Biochemist: A tryptophan on one of the target's helices marks this site, with leucines and arginines around it. The target is a photolyase/cryptochrome alpha/beta domain-containing protein from Protostomia, possibly just one domain of it, and the binder is a 93-residue minibinder.

The target sequence is: MSAGTITCRRNKKMTKRSIHWFRKGLRLHDNPALLAACENAVDVKPIFILDPWFASNARVGVNRWRFLLQTLQNLDQSLKKYNSRLHVVRGTPGEVFPELFKQWETTHLTFELDIEPYAKVRDAAVKALSEKSGVEVMTFVSNTLYDTEK

The starting binder is: QGGVMIFTIEELAAIFDLVEEVERRYDDPEEVHDRMEEMAEAFIDELGNPEKLREFAELALESAAENGDPDFFKALLDAIDAIARRRRRRRRR

This is the structural model for those sequences.
Amino acid sequence: MSAGTITCRRNKKMTKRSIHWFRKGLRLHDNPALLAACENAVDVKPIFILDPWFASNARVGVNRWRFLLQTLQNLDQSLKKYNSRLHVVRGTPGEVFPELFKQWETTHLTFELDIEPYAKVRDAAVKALSEKSGVEVMTFVSNTLYDTEK
Amino acid sequence: QGGVMIFTIEELAAIFDLVEEVERRYDDPEEVHDRMEEMAEAFIDELGNPEKLREFAELALESAAENGDPDFFKALLDAIDAIARRRRRRRRR
């Protein structure tokens, strides 16, 4: 159970369990969405989804898989420095998130916004299914993305 | 056993190493076939989970249908199936 401390007793019983969904911003630094996932969380699960659409759209041949793998390995090593690890999940977001929300008792989902048209449709669907499951979605604009295009 | 398939990076790296090794070494279709089954079986024995290799191969085949070499990944799936069939027959004996 909770260990309870004087400084932690007020609202510390709200159990926050986060999934941070890595898509294009495969880094820990300058990542406001990742910081939001961590804030007051008892558990943070960083994930990357191996989605058939992502594989096709990213022009993945064998050489591109090597580059992606290298990037994910670097991310995983960075996460291990914080006693965490990357979870690579096979499927589409619609198949994956309902199962993960249940398995991990998720309360919050975070990701950086993606301005591509396909991503907007996908992310809207993810937000809808998350709300249905009682999961709060928190999205952030990357400092390197097109902030001036809002 | 429902649910989603989750990989560690170590498992993915091992799968990519297998694919890379077969592609790098073998241009002869017959040699690729024979070697692929041997290497896939050794890989499955070491990792203990042939389904993760199958799921990767299926994902890669879907991608290759647009931009790659689907015959390679079809051969990998065939090798995985052959190994599974052979192992089921042994258990019945």

What kind of evidence do we have?

Structural biologist: Every structure and binding effect here is a computational prediction, with no experimental measurement behind it. Each variant mutates the binder and is compared with the reference, the best design up to that point.

Biochemist: Does Glu20 to Ile make the association with the target less stable?

Structural biologist: No, predicted stability is about the same, so the reference stays. Glu20, in the binder's first helix, lies against the target's Arg66 and forms a salt bridge with it. Isoleucine gives up the bridge but touches both Arg66 and the target's Val62, so nonpolar contact may make up for the lost charge pair.

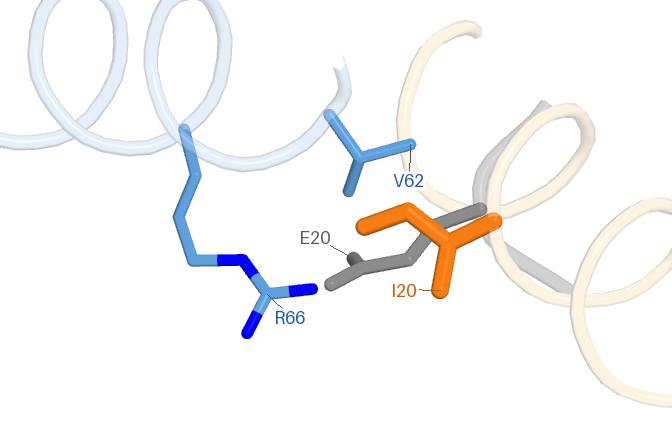
Binder Glu20 to Ile beside target Val62 and Arg66, with the old side chain gray, the new one orange and target residues blue. Only one of the repeated predictions is pictured each time, with dashes for its possible hydrogen bonds; the text counts only contacts that most of the models share.

Biochemist: Does Ile9 to Lys render the binder less effective at binding?

Structural biologist: Yes, it is predicted to be far less effective, and we drop it. Ile9, early in the first helix, nestles against the target's Leu72, Gln73, Asp76 and Leu86. With lysine there is no reliable bound arrangement. Burying a charge among those leucines probably costs too much, even with an aspartate nearby.

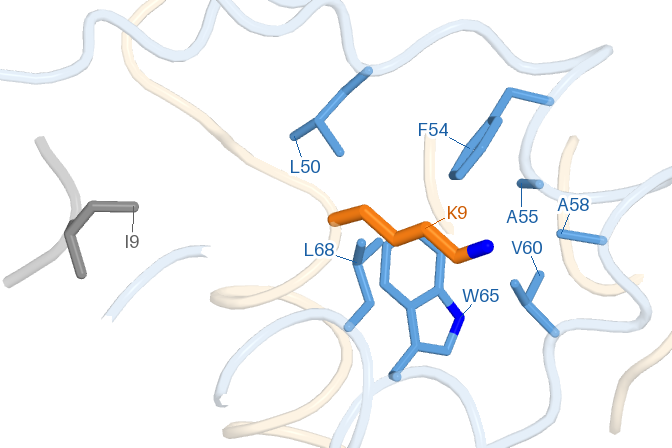
Binder Ile9 to Lys, overlaid on the reference pose, with target residues including Leu50, Phe54, Trp65 and Leu68.

Biochemist: What happens when the binder carries Met5 to Glu and Ile6 to Arg?

Structural biologist: Predicted binding deteriorates sharply, and neither is kept. Both sit in the binder's N-terminal loop, which runs along a target strand. Met5 makes a backbone hydrogen bond with the target's Arg90, while Ile6 rests on its His87 and Val89. The variant cannot be placed with confidence. Charge may disrupt this snug fit, but the two mutations cannot be judged separately.

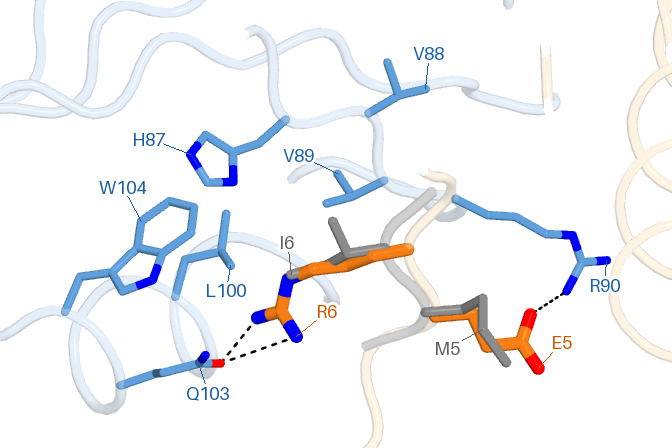
Binder Met5 to Glu and Ile6 to Arg, with target residues including His87, Val89, Arg90 and Trp104.

Biochemist: How would you classify Met5 to Thr with Phe7 to Trp: stronger binder, weaker binder or no change?

Structural biologist: Stronger, by prediction, and this becomes the reference. In that same loop, positions 5 and 7 keep their backbone hydrogen bonds to the target's Arg90 and Val88, respectively. Trp7 adds side-chain packing against the target's Leu50, Val88 and Arg90. Its broad ring plausibly covers that surface better, although threonine, which suits an extended backbone, may also contribute.

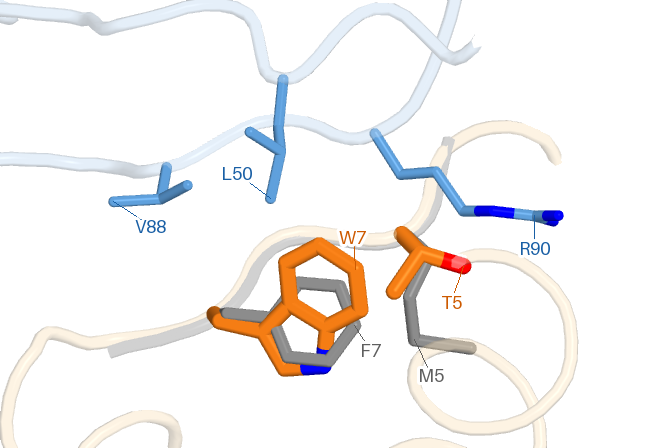
Binder Met5 to Thr and Phe7 to Trp, with target Leu50, Val88 and Arg90.

Biochemist: Would Ala13 to Leu with Asp69 to Glu bind any differently from the reference?

Structural biologist: Yes, more strongly in the prediction, and both are carried forward. Ala13, in the first helix, only grazes the target's Leu69 and Gln73, whereas leucine settles against them. The binder's Glu69, in a loop, just brushes the target's Asn63, where aspartate had no lasting contact. Filling the gap at position 13 seems the likelier cause, though it is not tested alone. The gain comes despite binder Ile9 leaving target Leu86 and binder Glu55 losing its salt bridge to target Arg90.

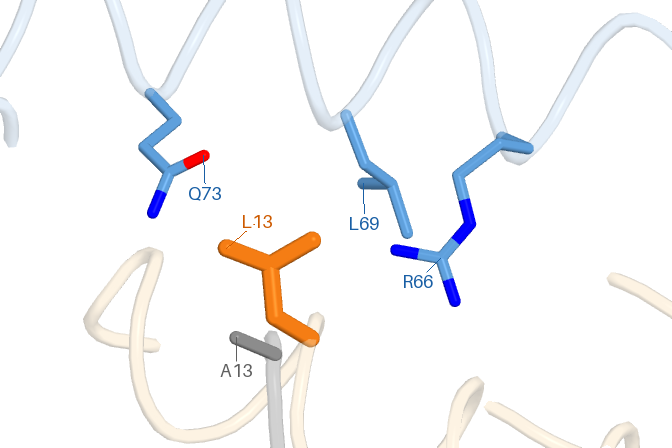
Binder Ala13 to Leu, with target Arg66, Leu69 and Gln73.

Biochemist: If Phe16 to Arg were made, would binding suffer?

Structural biologist: Yes, it is expected to suffer, so the reference stands. Phe16, further along the first helix, presses on the target's Trp65, Arg66 and Leu69. Arginine holds only Leu69. It probably fits poorly because it brings positive charge to a greasy patch beside the target's Arg66. The contacts just lost by binder Ile9 and Glu55 return, evidently without compensating.

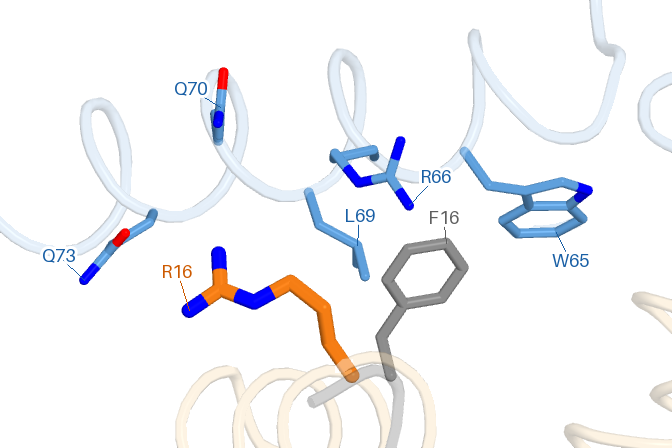
Binder Phe16 to Arg, with target residues including Trp65, Arg66 and Leu69.

Biochemist: Do Leu12 to Val and Leu59 to Tyr together destabilize the association?

Structural biologist: Yes, the modelled association is less stable, and both are set aside. In the first helix, Leu12 reaches the target's Leu69 and Val88, but the shorter valine misses Val88. In the third helix, Tyr59 keeps leucine's contacts with target Leu50, Pro52 and Trp65 and adds Arg90. Meanwhile, binder Thr5 loses its backbone bond to that arginine, and binder Ile6 slips off target Val89. Shrinking one side chain and enlarging the other may shift the whole fit.

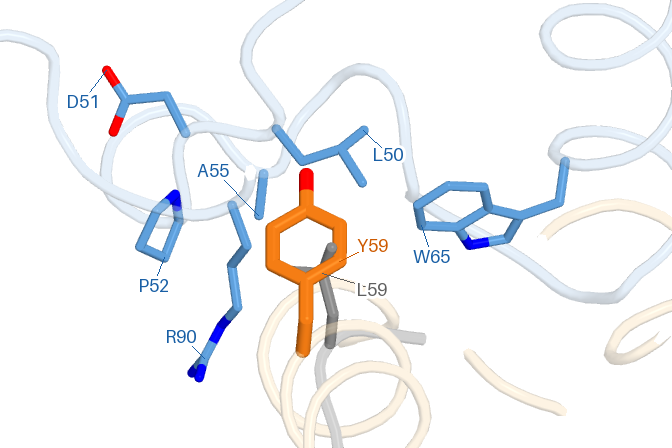
Binder Leu59 to Tyr, with target residues including Leu50, Pro52, Trp65 and Arg90.

Biochemist: Does Phe16 to Met make the binder less effective?

Structural biologist: No, it is predicted to be more effective, and it becomes the reference. Methionine keeps the target's Trp65 and Leu69 and exchanges Arg66 for Val62, which binder Glu20 now touches too. Taken with the arginine result, this suggests that position 16 needs a nonpolar side chain, and that a flexible one follows the surface better than a rigid ring.

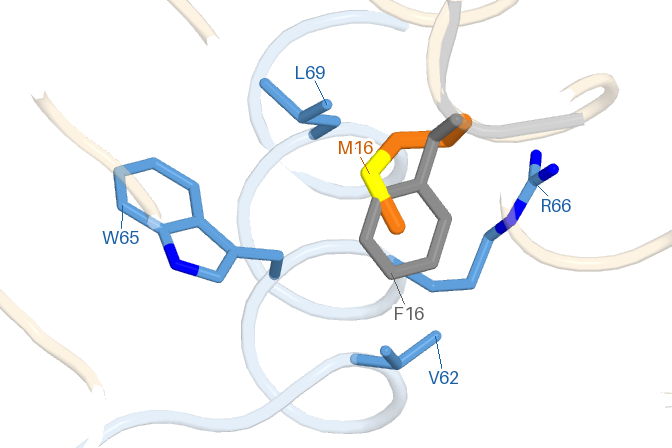
Binder Phe16 to Met, with target Val62, Trp65, Arg66 and Leu69.

Biochemist: What becomes of binding with Glu58 to Pro?

Structural biologist: It probably deteriorates, according to the prediction, so Glu58 stays. This third-helix residue makes only glancing contact with the target's Arg90, and proline makes no steady contact at all. So small a loss hardly explains the result. Proline lacks the amide hydrogen a helix needs and may distort the segment carrying binder Leu59.

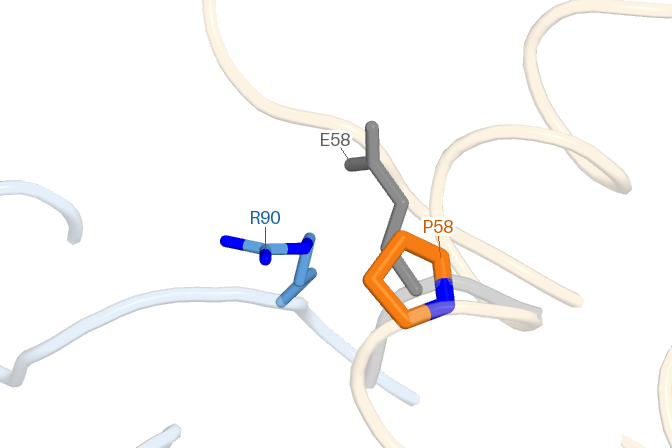
Binder Glu58 to Pro, with target Arg90.

Biochemist: Where does Ile9 to Arg fall: stronger, weaker or unchanged?

Structural biologist: Far weaker, as computed, and it is discarded. In this reference, Ile9 sits against the target's Leu69, Leu72, Gln73 and Asp76. Arginine, like lysine, leaves the complex without a dependable pose. Both results suggest that this pocket wants a compact hydrophobic group more than a partner for its aspartate.

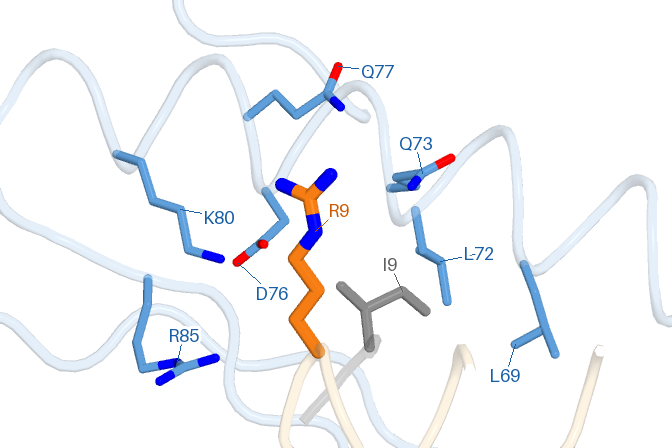
Binder Ile9 to Arg, overlaid on the reference pose, with target residues including Leu69, Leu72, Gln73 and Asp76.

Biochemist: Would Glu55 to Asp with Glu62 to Met change how the binder binds?

Structural biologist: Yes, it is expected to bind more strongly, and this is the new reference. Both are in the third helix. Asp55 keeps a backbone hydrogen bond to the target's Arg90, but gives up the packing and salt bridge that Glu55 makes in the preceding reference. Glu62 merely skims the target's Pro52, Ala55, Ser56 and Arg90, while Met62 rests on Pro52. Nonpolar contact with the proline ring could explain the gain, but neither mutation is isolated.

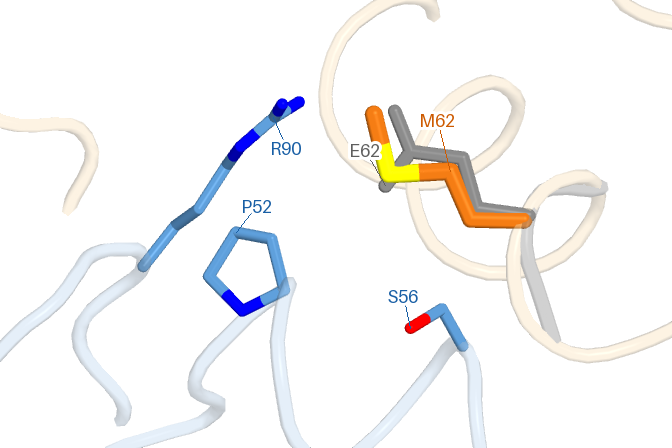
Binder Glu62 to Met, with target Pro52, Ser56 and Arg90.

Biochemist: Would binding suffer with Trp7 to Ser and Glu23 to Asn?

Structural biologist: Yes, predicted binding suffers badly, and the reference is unchanged. Ser7 retains the backbone bond to the target's Val88 but loses the ring's packing on Leu50, Val88 and Arg90. The loop also loosens, with binder Val4 leaving target Val89 and binder Ile6 leaving target His87 and Trp104. In the first helix, Asn23 loses glutamate's contact with target Val62. I suspect the missing ring matters most, though the pairing leaves that open.

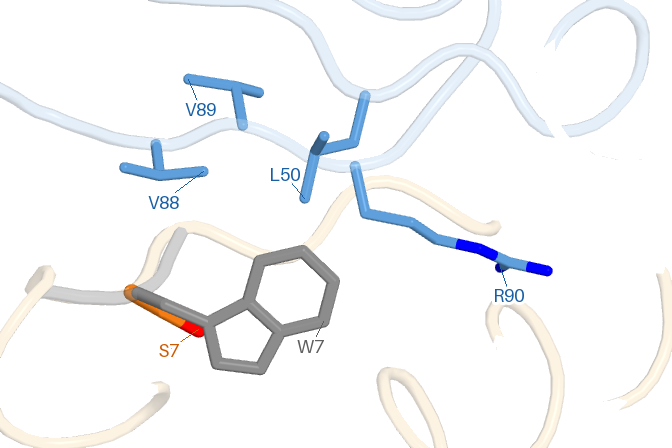
Binder Trp7 to Ser, with target Leu50, Val88, Val89 and Arg90.

Biochemist: Does Ala65 to Pro make the association less stable?

Structural biologist: No, computed stability is about level, and alanine stays. It lies in the loop after the third helix, against the target's Arg59. Proline only lightly touches the target's Arg59, Val60 and Gly61. A loop at the rim presumably accommodates proline more easily than a helix does.

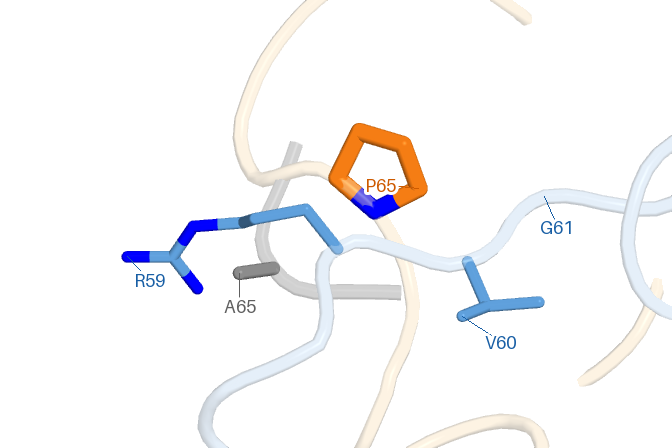
Binder Ala65 to Pro, with target Arg59, Val60 and Gly61.

Biochemist: Is the binder less effective with Ala40 to Ser and Ala65 to Pro together?

Structural biologist: No, it is predicted to be about equally effective, and neither is adopted. Position 40, in the second helix, has no sustained target contact as either residue. Pro65 trades alanine's contact with target Arg59 for a faint touch on Val60 and Gly61, again to little effect.

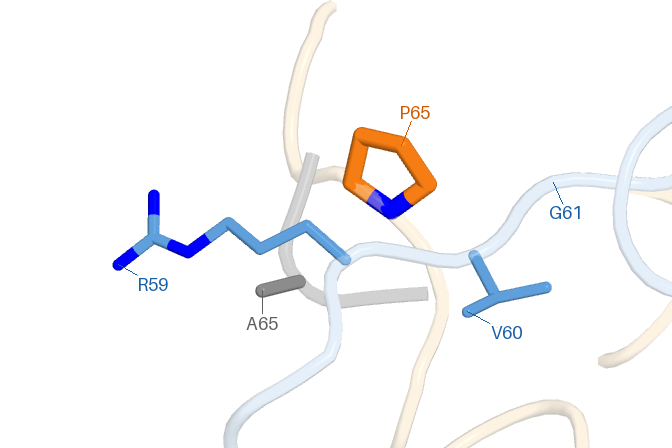
Binder Ala65 to Pro, from the variant also carrying Ala40 to Ser, with target Arg59, Val60 and Gly61.

Biochemist: What happens with Glu10 to Leu and Glu20 to Asp?

Structural biologist: Modelled binding deteriorates greatly, and both are rejected. Glu10, in the first helix, forms salt bridges with the target's Lys80 and Arg85, despite the like charge of its nearby Asp76. Leucine makes no lasting contact. Asp20 keeps the bridge to target Arg66 but loses packing on it and on Val62. Binder Ile9 also shifts from target Leu69 toward Leu86 and Val88. Losing Glu10's bridges is a plausible cause, but lost packing at position 20 could matter too, since the tolerated isoleucine provided such packing.

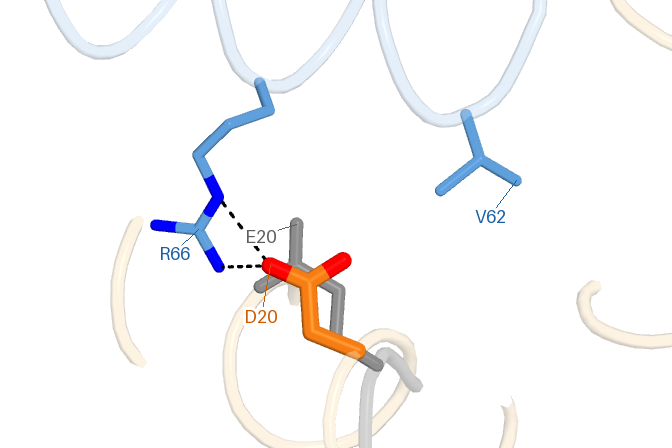
Binder Glu20 to Asp, with target Val62 and Arg66.

Biochemist: Which design comes out best overall?

Structural biologist: The one combining Met5 to Thr, Phe7 to Trp, Ala13 to Leu, Phe16 to Met, Glu55 to Asp, Glu62 to Met and Asp69 to Glu. It is predicted to bind far better than the starting design, with a confidently modelled interface.

Its sequence is: QGGVTIWTIEELLAIMDLVEEVERRYDDPEEVHDRMEEMAEAFIDELGNPEKLRDFAELALMSAAENGEPDFFKALLDAIDAIARRRRRRRRR

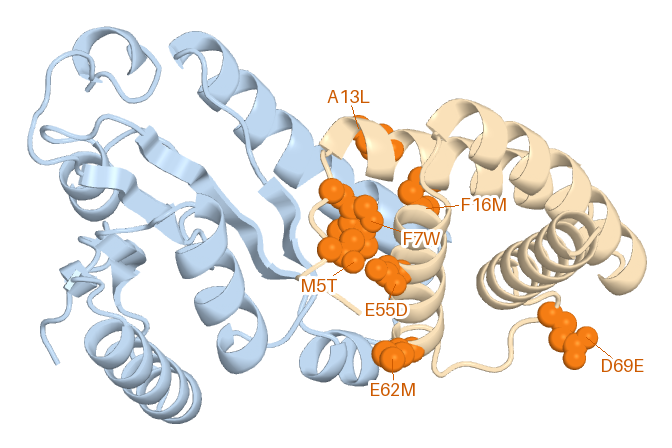
The final complex, with the target pale blue, the binder pale orange and side chains that differ from the start as orange spheres.

Biochemist: So what does this target want from a binder?

Structural biologist: The predictions favor a loop bonded through its backbone to the target's Val88 and Arg90, with hydrophobic Ile6 and a large aromatic at binder position 7. Along the binder's first helix, they favor Ile9, Leu12, Leu13 and a flexible, nonpolar Met16, covering the patch around the target's Trp65, Leu69 and Leu72. From the third helix, binder Leu59 and Met62 supply nonpolar contact near the target's Pro52. At the edges, binder Glu10 pairs with target Lys80 and Arg85, while position 20 accepts glutamate or isoleucine against target Val62 and Arg66. Several of these preferences rest on paired mutations and are less certain.

The predictions argue against positive charge at binder positions 9 and 16 and against proline within the third helix. More tentatively, they disfavor charging positions 5 and 6, shrinking 7 or 12, enlarging 59, and removing the acid at 10.